# Fitting a nanobody to a hydrophobic surface and an aromatic tail

The target's chain ends in a phenylalanine, an aromatic ring on a loop that the starting nanobody surrounded with side chains. That target is a metallo-beta-lactamase domain-containing protein from Phocaeicola vulgatus, possibly just one domain of it. Every structure and binding effect described here came from a predictive model, with nothing measured in the lab.

Target sequence: MHAILNTFKSGVGDCVFMRLIKDDATFSIMIDCGKYTPEINLFIKEKLHKHIDLLIVTHIDDDHINGVCEMLIAMPEITIGKIFYNCYQLLSGEGAF

Starting nanobody: QVQLVESGGGVVQAGGSLRLSCAASGSIDNILAVAWYRQAPGNVRRLVAAIRTASGSLNYEDSVRGRFTISRDNAENTVSLQMNSLKPEDTAIYYCNVLTLRRYSGTLERSWGQGTQVTVSS

Numbering runs sequentially along each chain and follows no antibody scheme.

The terminal phenylalanine, target F97, lay against binder A24, I31, V34, V79 and V98. Binder A33, L47 and A50 covered I73 on a target helix, while binder R52 reached the polar residues D62 and N66. The long CDR3 loop spanned the target's L72, P76, I83 and Y85. Each step tested replacements on the running best, which began as this design.

## Step 1: L32->I

L32->I was predicted to be tolerated, leaving the running best unchanged. This CDR1 leucine had only grazed target C69, and isoleucine leaned on target L90 instead. Binder N74 and R103 gained packing, but N30 and R102 lost backbone hydrogen bonds to the target, so the changes may have offset one another.

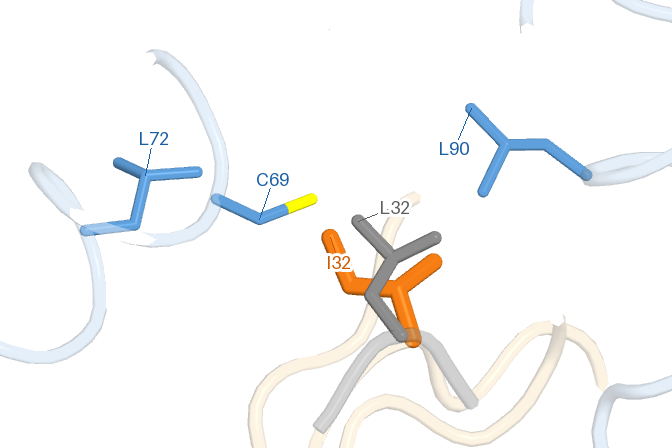
L32->I near target C69, L72 and L90, with the old side chain in gray, the new one in orange and target residues in blue. Each close-up shows one of several predicted models, with close polar atoms joined by dashes; the text counts only contacts that most of the models share.

## Step 2: V34->T + R52->N

Predicted binding hardly moved with V34->T + R52->N, and neither was kept. In CDR1, the more polar threonine gave up valine's contact with target F97. In CDR2, asparagine preserved the hydrogen bond to target N66 but lost arginine's packing and its salt bridge to target D62. That charge pair was apparently dispensable here.

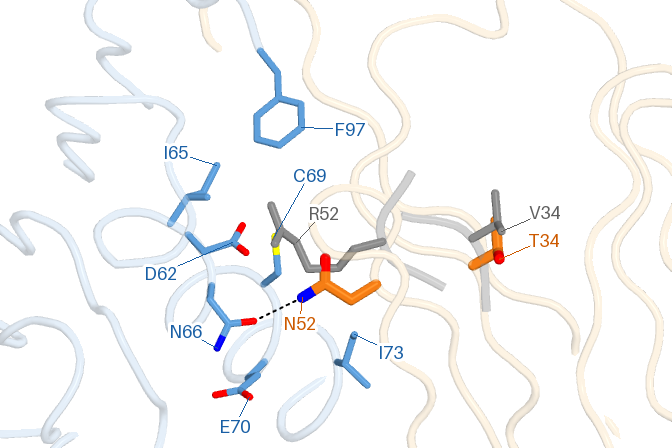
V34->T + R52->N with target D62, N66, C69 and F97.

## Step 3: R52->N + L101->K

R52->N + L101->K was predicted to diminish binding sharply and was discarded. The model could not place the binder reliably, so the new contacts are unknown. Since N52 had just been tolerated, suspicion falls on the CDR3 lysine, which put a charge where leucine had covered target I83 and Y85.

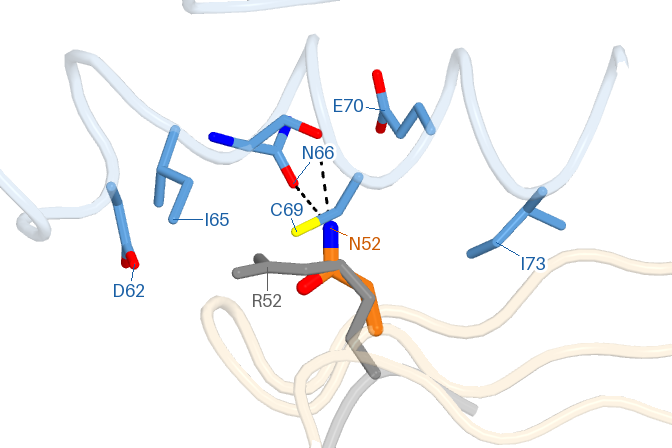
R52->N beside target D62, N66 and C69.

## Step 4: I31->P + L101->K

The model rated I31->P + L101->K as damaging, so the starting design stayed. Proline, which has no backbone NH to donate, lost the CDR1 isoleucine's backbone bond to target E94 and its packing on F97. The binder shifted, breaking its R52 salt bridge and leaving K101 just brushing target I60 and I65. Both lysine variants had now fared poorly, although neither tested it alone.

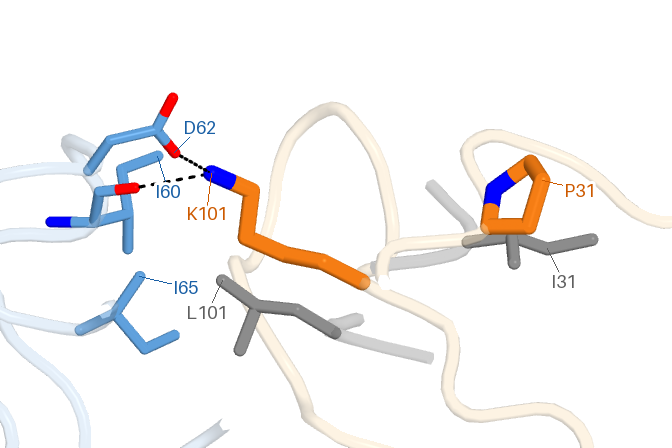
I31->P + L101->K near target I60, D62 and I65, with the old binder superimposed on the new pose.

## Step 5: R103->L + L108->F

R103->L + L108->F made no real difference to predicted binding and was set aside. In CDR3, L103 retained the backbone bond to target Y85 and added packing on Y85 and L90. F108 extended its predecessor's contact with target L72 to L55, V68 and I83. However, binder L101, S105 and R110 each lost a contact, suggesting that the loop made room for the ring at a price.

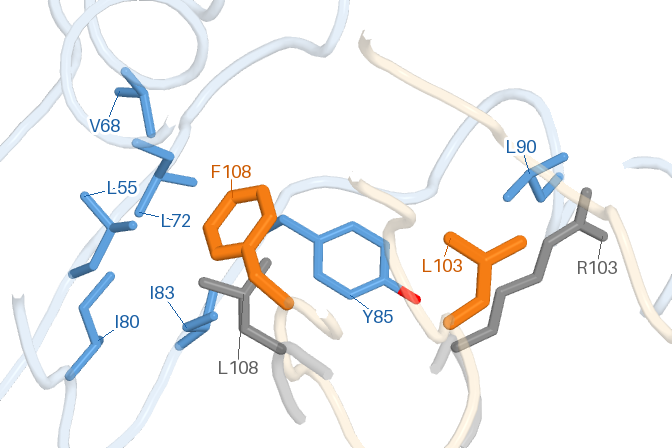
R103->L + L108->F among target L55, V68, L72, I83, Y85 and L90.

## Step 6: S105->Y + R110->I

A large drop in predicted binding followed S105->Y + R110->I, and the pair was rejected. Both sit in CDR3, where S105 had made a backbone bond with target K82, and R110 had lain against target L72 and P76 while hydrogen bonding to their backbone. An isoleucine side chain cannot make such bonds, but without a trustworthy pose the blame could not be assigned.

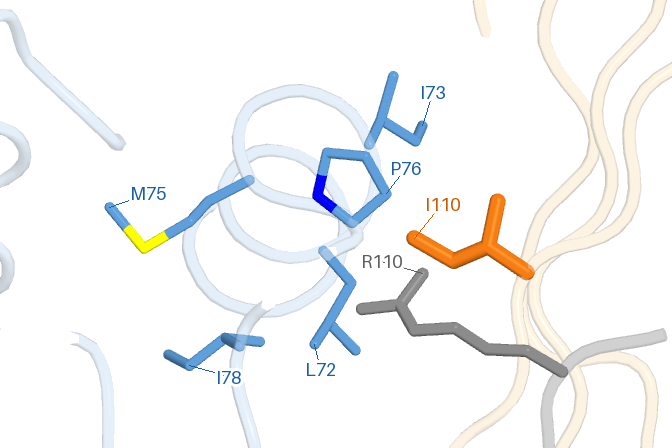
R110->I next to target L72, M75, P76 and I78.

## Step 7: D29->E

D29->E was predicted to be neutral and was not adopted. The CDR1 aspartate had skimmed target E94 and G95, and the longer glutamate merely skimmed E94. Binder N30 and R102 again lost their backbone bonds with no evident penalty.

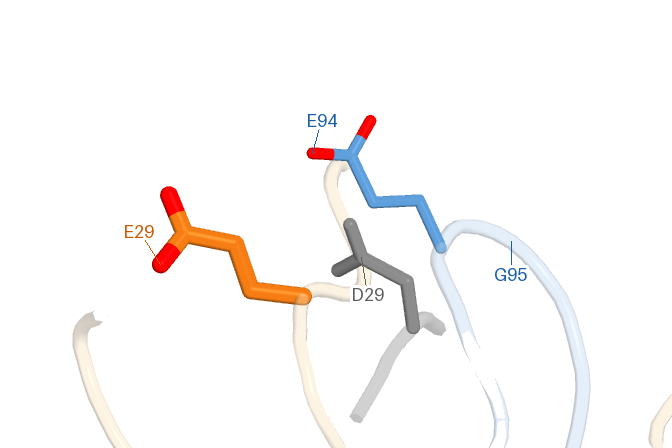
D29->E alongside target E94 and G95.

## Step 8: D29->N + V34->L

The prediction for D29->N + V34->L was level with the running best, which stayed. Neither new CDR1 residue held a stable contact. The pose moved, and binder A24, I31 and position 34 all came away from target F97, perhaps because leucine crowded the ring. New packing by binder R52 on target I73, and R103 on target Y85, may have compensated.

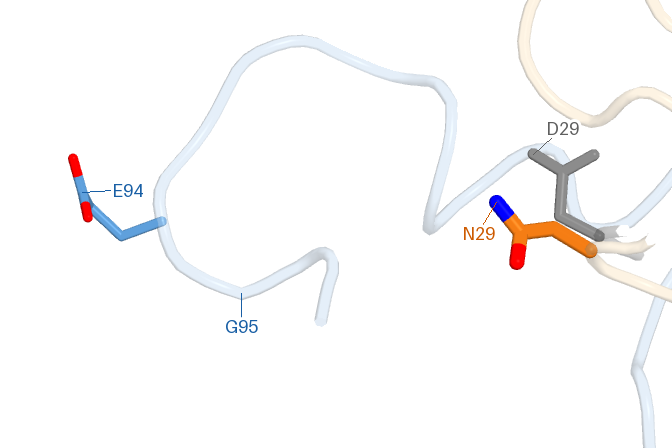
D29->N near target E94 and G95.

## Step 9: V34->A + V98->L + R110->L

V34->A + V98->L + R110->L was predicted to be severely damaging and went no further. The first two replacements resized CDR1 and CDR3 valines lining the pocket for target F97. The third removed the side chain that bonded to the backbone of target L72 and P76. No dependable pose emerged, and either disruption could have been responsible.

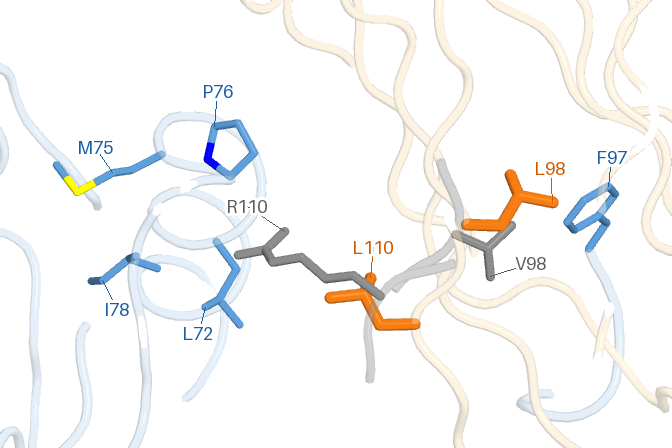
V98->L + R110->L with target L72, P76 and F97, the variant overlaid on the earlier design's pose.

## Step 10: G106->L

G106->L was predicted to boost binding and became the running best. The CDR3 glycine had made only glancing contact with target I83 and Y85, whereas leucine formed a backbone-to-backbone hydrogen bond with I83. Because the new bond involved the main chain, a plausible explanation is that replacing flexible glycine favored an extended shape that pairs with the target strand. The gain came despite the loss of the backbone bonds from binder N30 and R102.

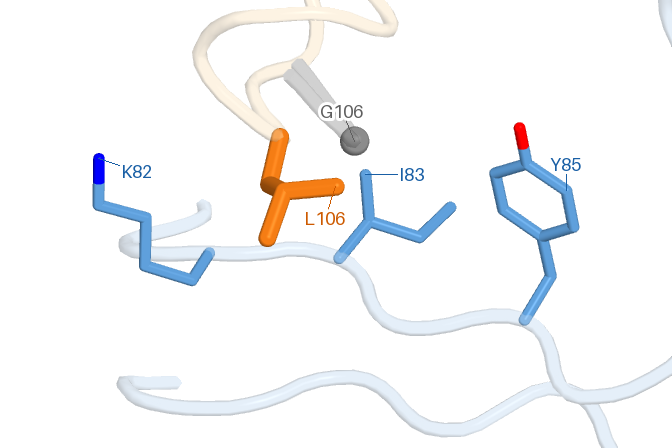
G106->L beside target K82, I83 and Y85.

## Step 11: R110->W

On the L106 design, R110->W was predicted to diminish binding drastically and was dropped. Arginine had packed on target P76 and bonded to the backbone of L72 and P76. Tryptophan is bulkier and more rigid, with only one side-chain hydrogen bond donor, and may not have fitted this version of CDR3. The pose was too uncertain to check.

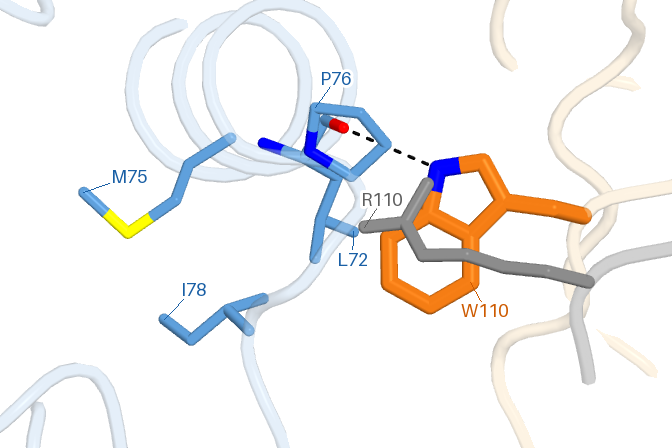
R110->W with target L72, M75, P76 and I78.

## Step 12: L99->I + R103->A

L99->I + R103->A proved tolerated in the model but did not displace the running best. Isoleucine rested on target L72 just as leucine had. R103 had no lasting contact by this point, and alanine made a backbone bond to target Y85, so this CDR3 position seemed not to need a long, charged side chain.

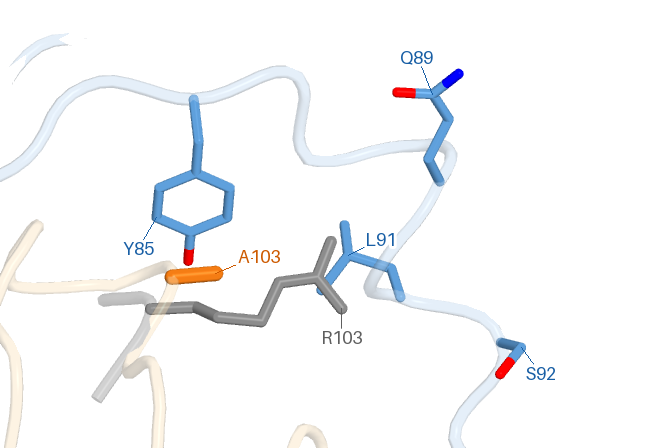
R103->A near target Y85, Q89, L91 and S92.

## Step 13: I28->L + L99->I

I28->L + L99->I left predicted binding about where it was, and neither was carried forward. In CDR1, a light touch on target G95 and A96 became firmer packing on G95, while framework N74 reached target A96. I99 again matched leucine on target L72. These swaps between isomers changed little chemically.

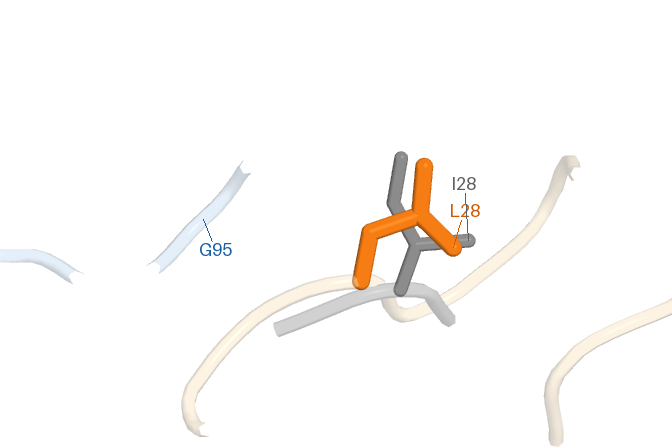
I28->L next to target G95.

## Step 14: D29->S

D29->S had no appreciable predicted effect, so aspartate remained. Both residues only grazed target G95. Binder L32 picked up target Y85, while framework R72 lost its bond to the backbone of target F97. With glutamate, asparagine and serine all tolerated, position 29 looked peripheral.

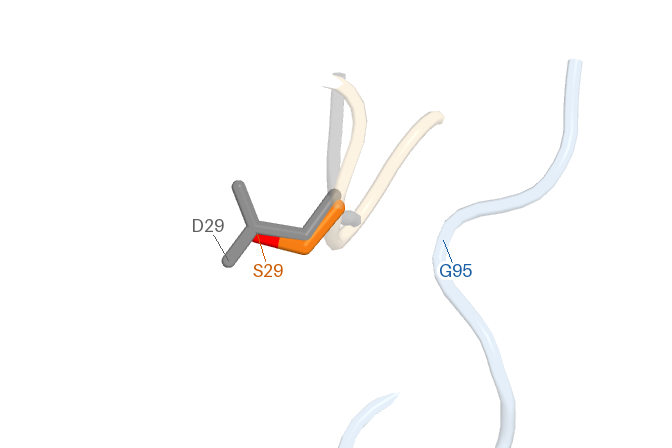
D29->S next to target G95.

## Step 15: R103->A + Y104->A + R110->W

R103->A + Y104->A + R110->W was predicted to be very damaging and was rejected. The model found no convincing pose. Neither R103 nor Y104 had held a steady target contact, so the likeliest cause was the replacement of R110, which had already been costly alone. Trimming those other CDR3 side chains did not rescue it.

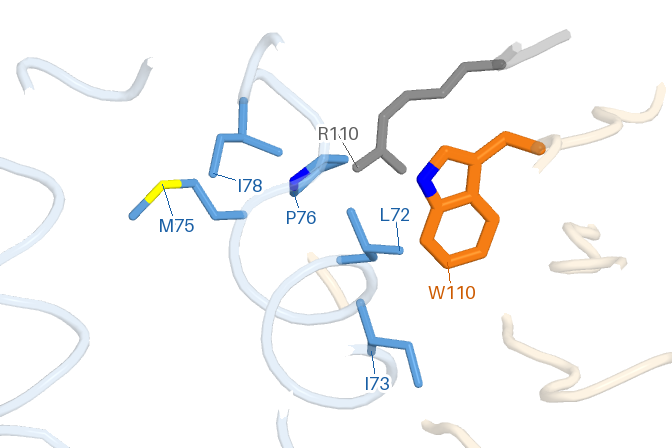
R110->W among target L72, I73, M75, P76 and I78.

## Step 16: L99->I + R103->A + L108->I

L99->I + R103->A + L108->I was predicted to be advantageous, and all three entered the running best. I99 stayed on target L72, A103 now packed against target L90, and binder R110 added a bond to the backbone of target M75.

The first two replacements had been neutral in step 12, which points to L108->I, at least in their company. Yet isoleucine touched the same target residues as leucine, L72, I80 and I83, so its contacts do not explain the gain. Its branching close to the backbone may have steadied an extended CDR3.

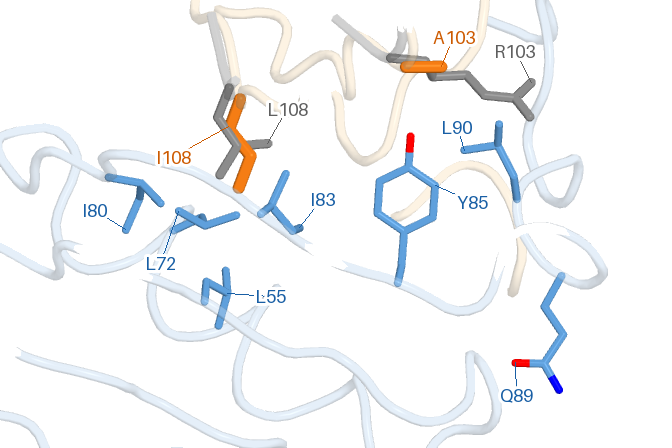
R103->A + L108->I with target L72, I80, I83, Y85 and L90.

## Step 17: I28->L + R110->W

I28->L + R110->W was predicted to boost binding, and both were kept. L28 only brushed the target's tail, from G95 to F97. W110 retained the bond to the backbone of target L72, gave up those to M75 and P76, and broadened the packing from P76 alone to L72, P76 and I78. Binder N74 gained contact with target F97 and binder I99 with target I73, while binder I108 left target I80.

Tryptophan had been strongly disfavored here twice. One reading is that the CDR3 inherited from step 16, with I99 and I108, could now seat the ring on this hydrophobic patch. I28->L had been neutral in step 13, but a contribution from it cannot be excluded.

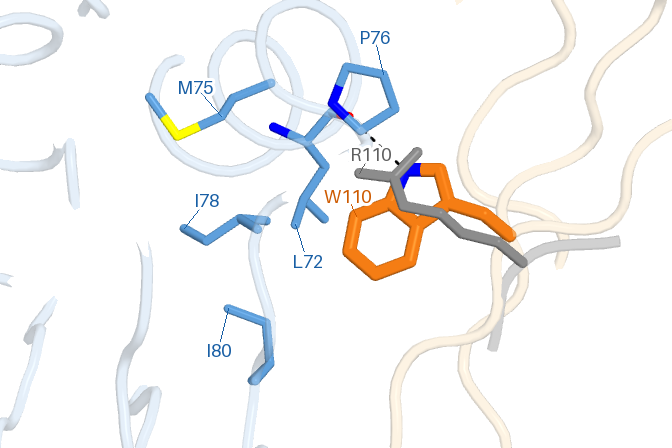
R110->W with target L72, M75, P76, I78 and I80.

## The resulting design

The best design overall carried I28->L + L99->I + R103->A + G106->L + L108->I + R110->W. It was predicted to bind far better than the start, with a confidently modelled interface.

Final nanobody: QVQLVESGGGVVQAGGSLRLSCAASGSLDNILAVAWYRQAPGNVRRLVAAIRTASGSLNYEDSVRGRFTISRDNAENTVSLQMNSLKPEDTAIYYCNVITLRAYSLTIEWSWGQGTQVTVSS

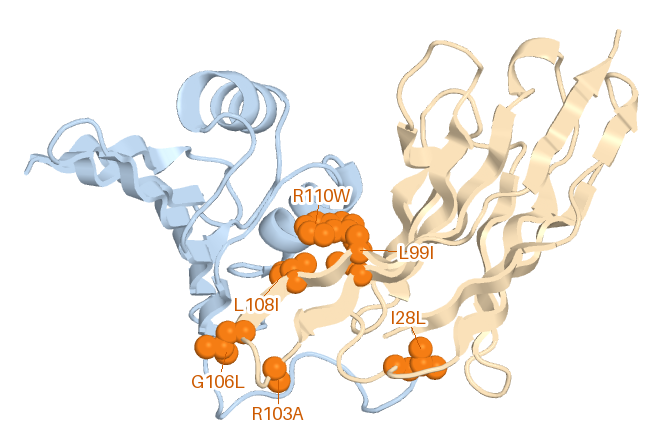
The whole final complex, with the target in pale blue, the binder in pale orange and side chains that differ from the start as orange spheres.

## What this target wants from a binder

The predictions favor a mostly hydrophobic interface edged with backbone hydrogen bonds. Along the target's K82 to Y85 strand, that means a nonpolar residue at binder 101, main-chain bonds from 105 and 106, and leucine over glycine at 106. Target L72 suits aliphatic side chains at binder 99 and 108, with isoleucines in the best combination. Phenylalanine at 108 added contacts without a net predicted gain.

Binder 110 appears to need a large side chain that both packs on target P76 and donates a hydrogen bond to the backbone of L72. Arginine served throughout, whereas tryptophan was favored only alongside L28, I99, A103 and I108.

The rest of the modelled interface rests on binder A33, L47 and A50 around target I73, Y37 and W112 against target P76, and a largely aliphatic pocket for target F97. Position 34 in that pocket allowed some variation. Charge seemed optional at binder 29, 52 and 103.

The predictions argue against lysine at 101 and purely aliphatic residues at 110, and cast doubt on proline at 31, although each was tested only with other replacements. They also favor retesting a bulky residue once its neighbors have changed.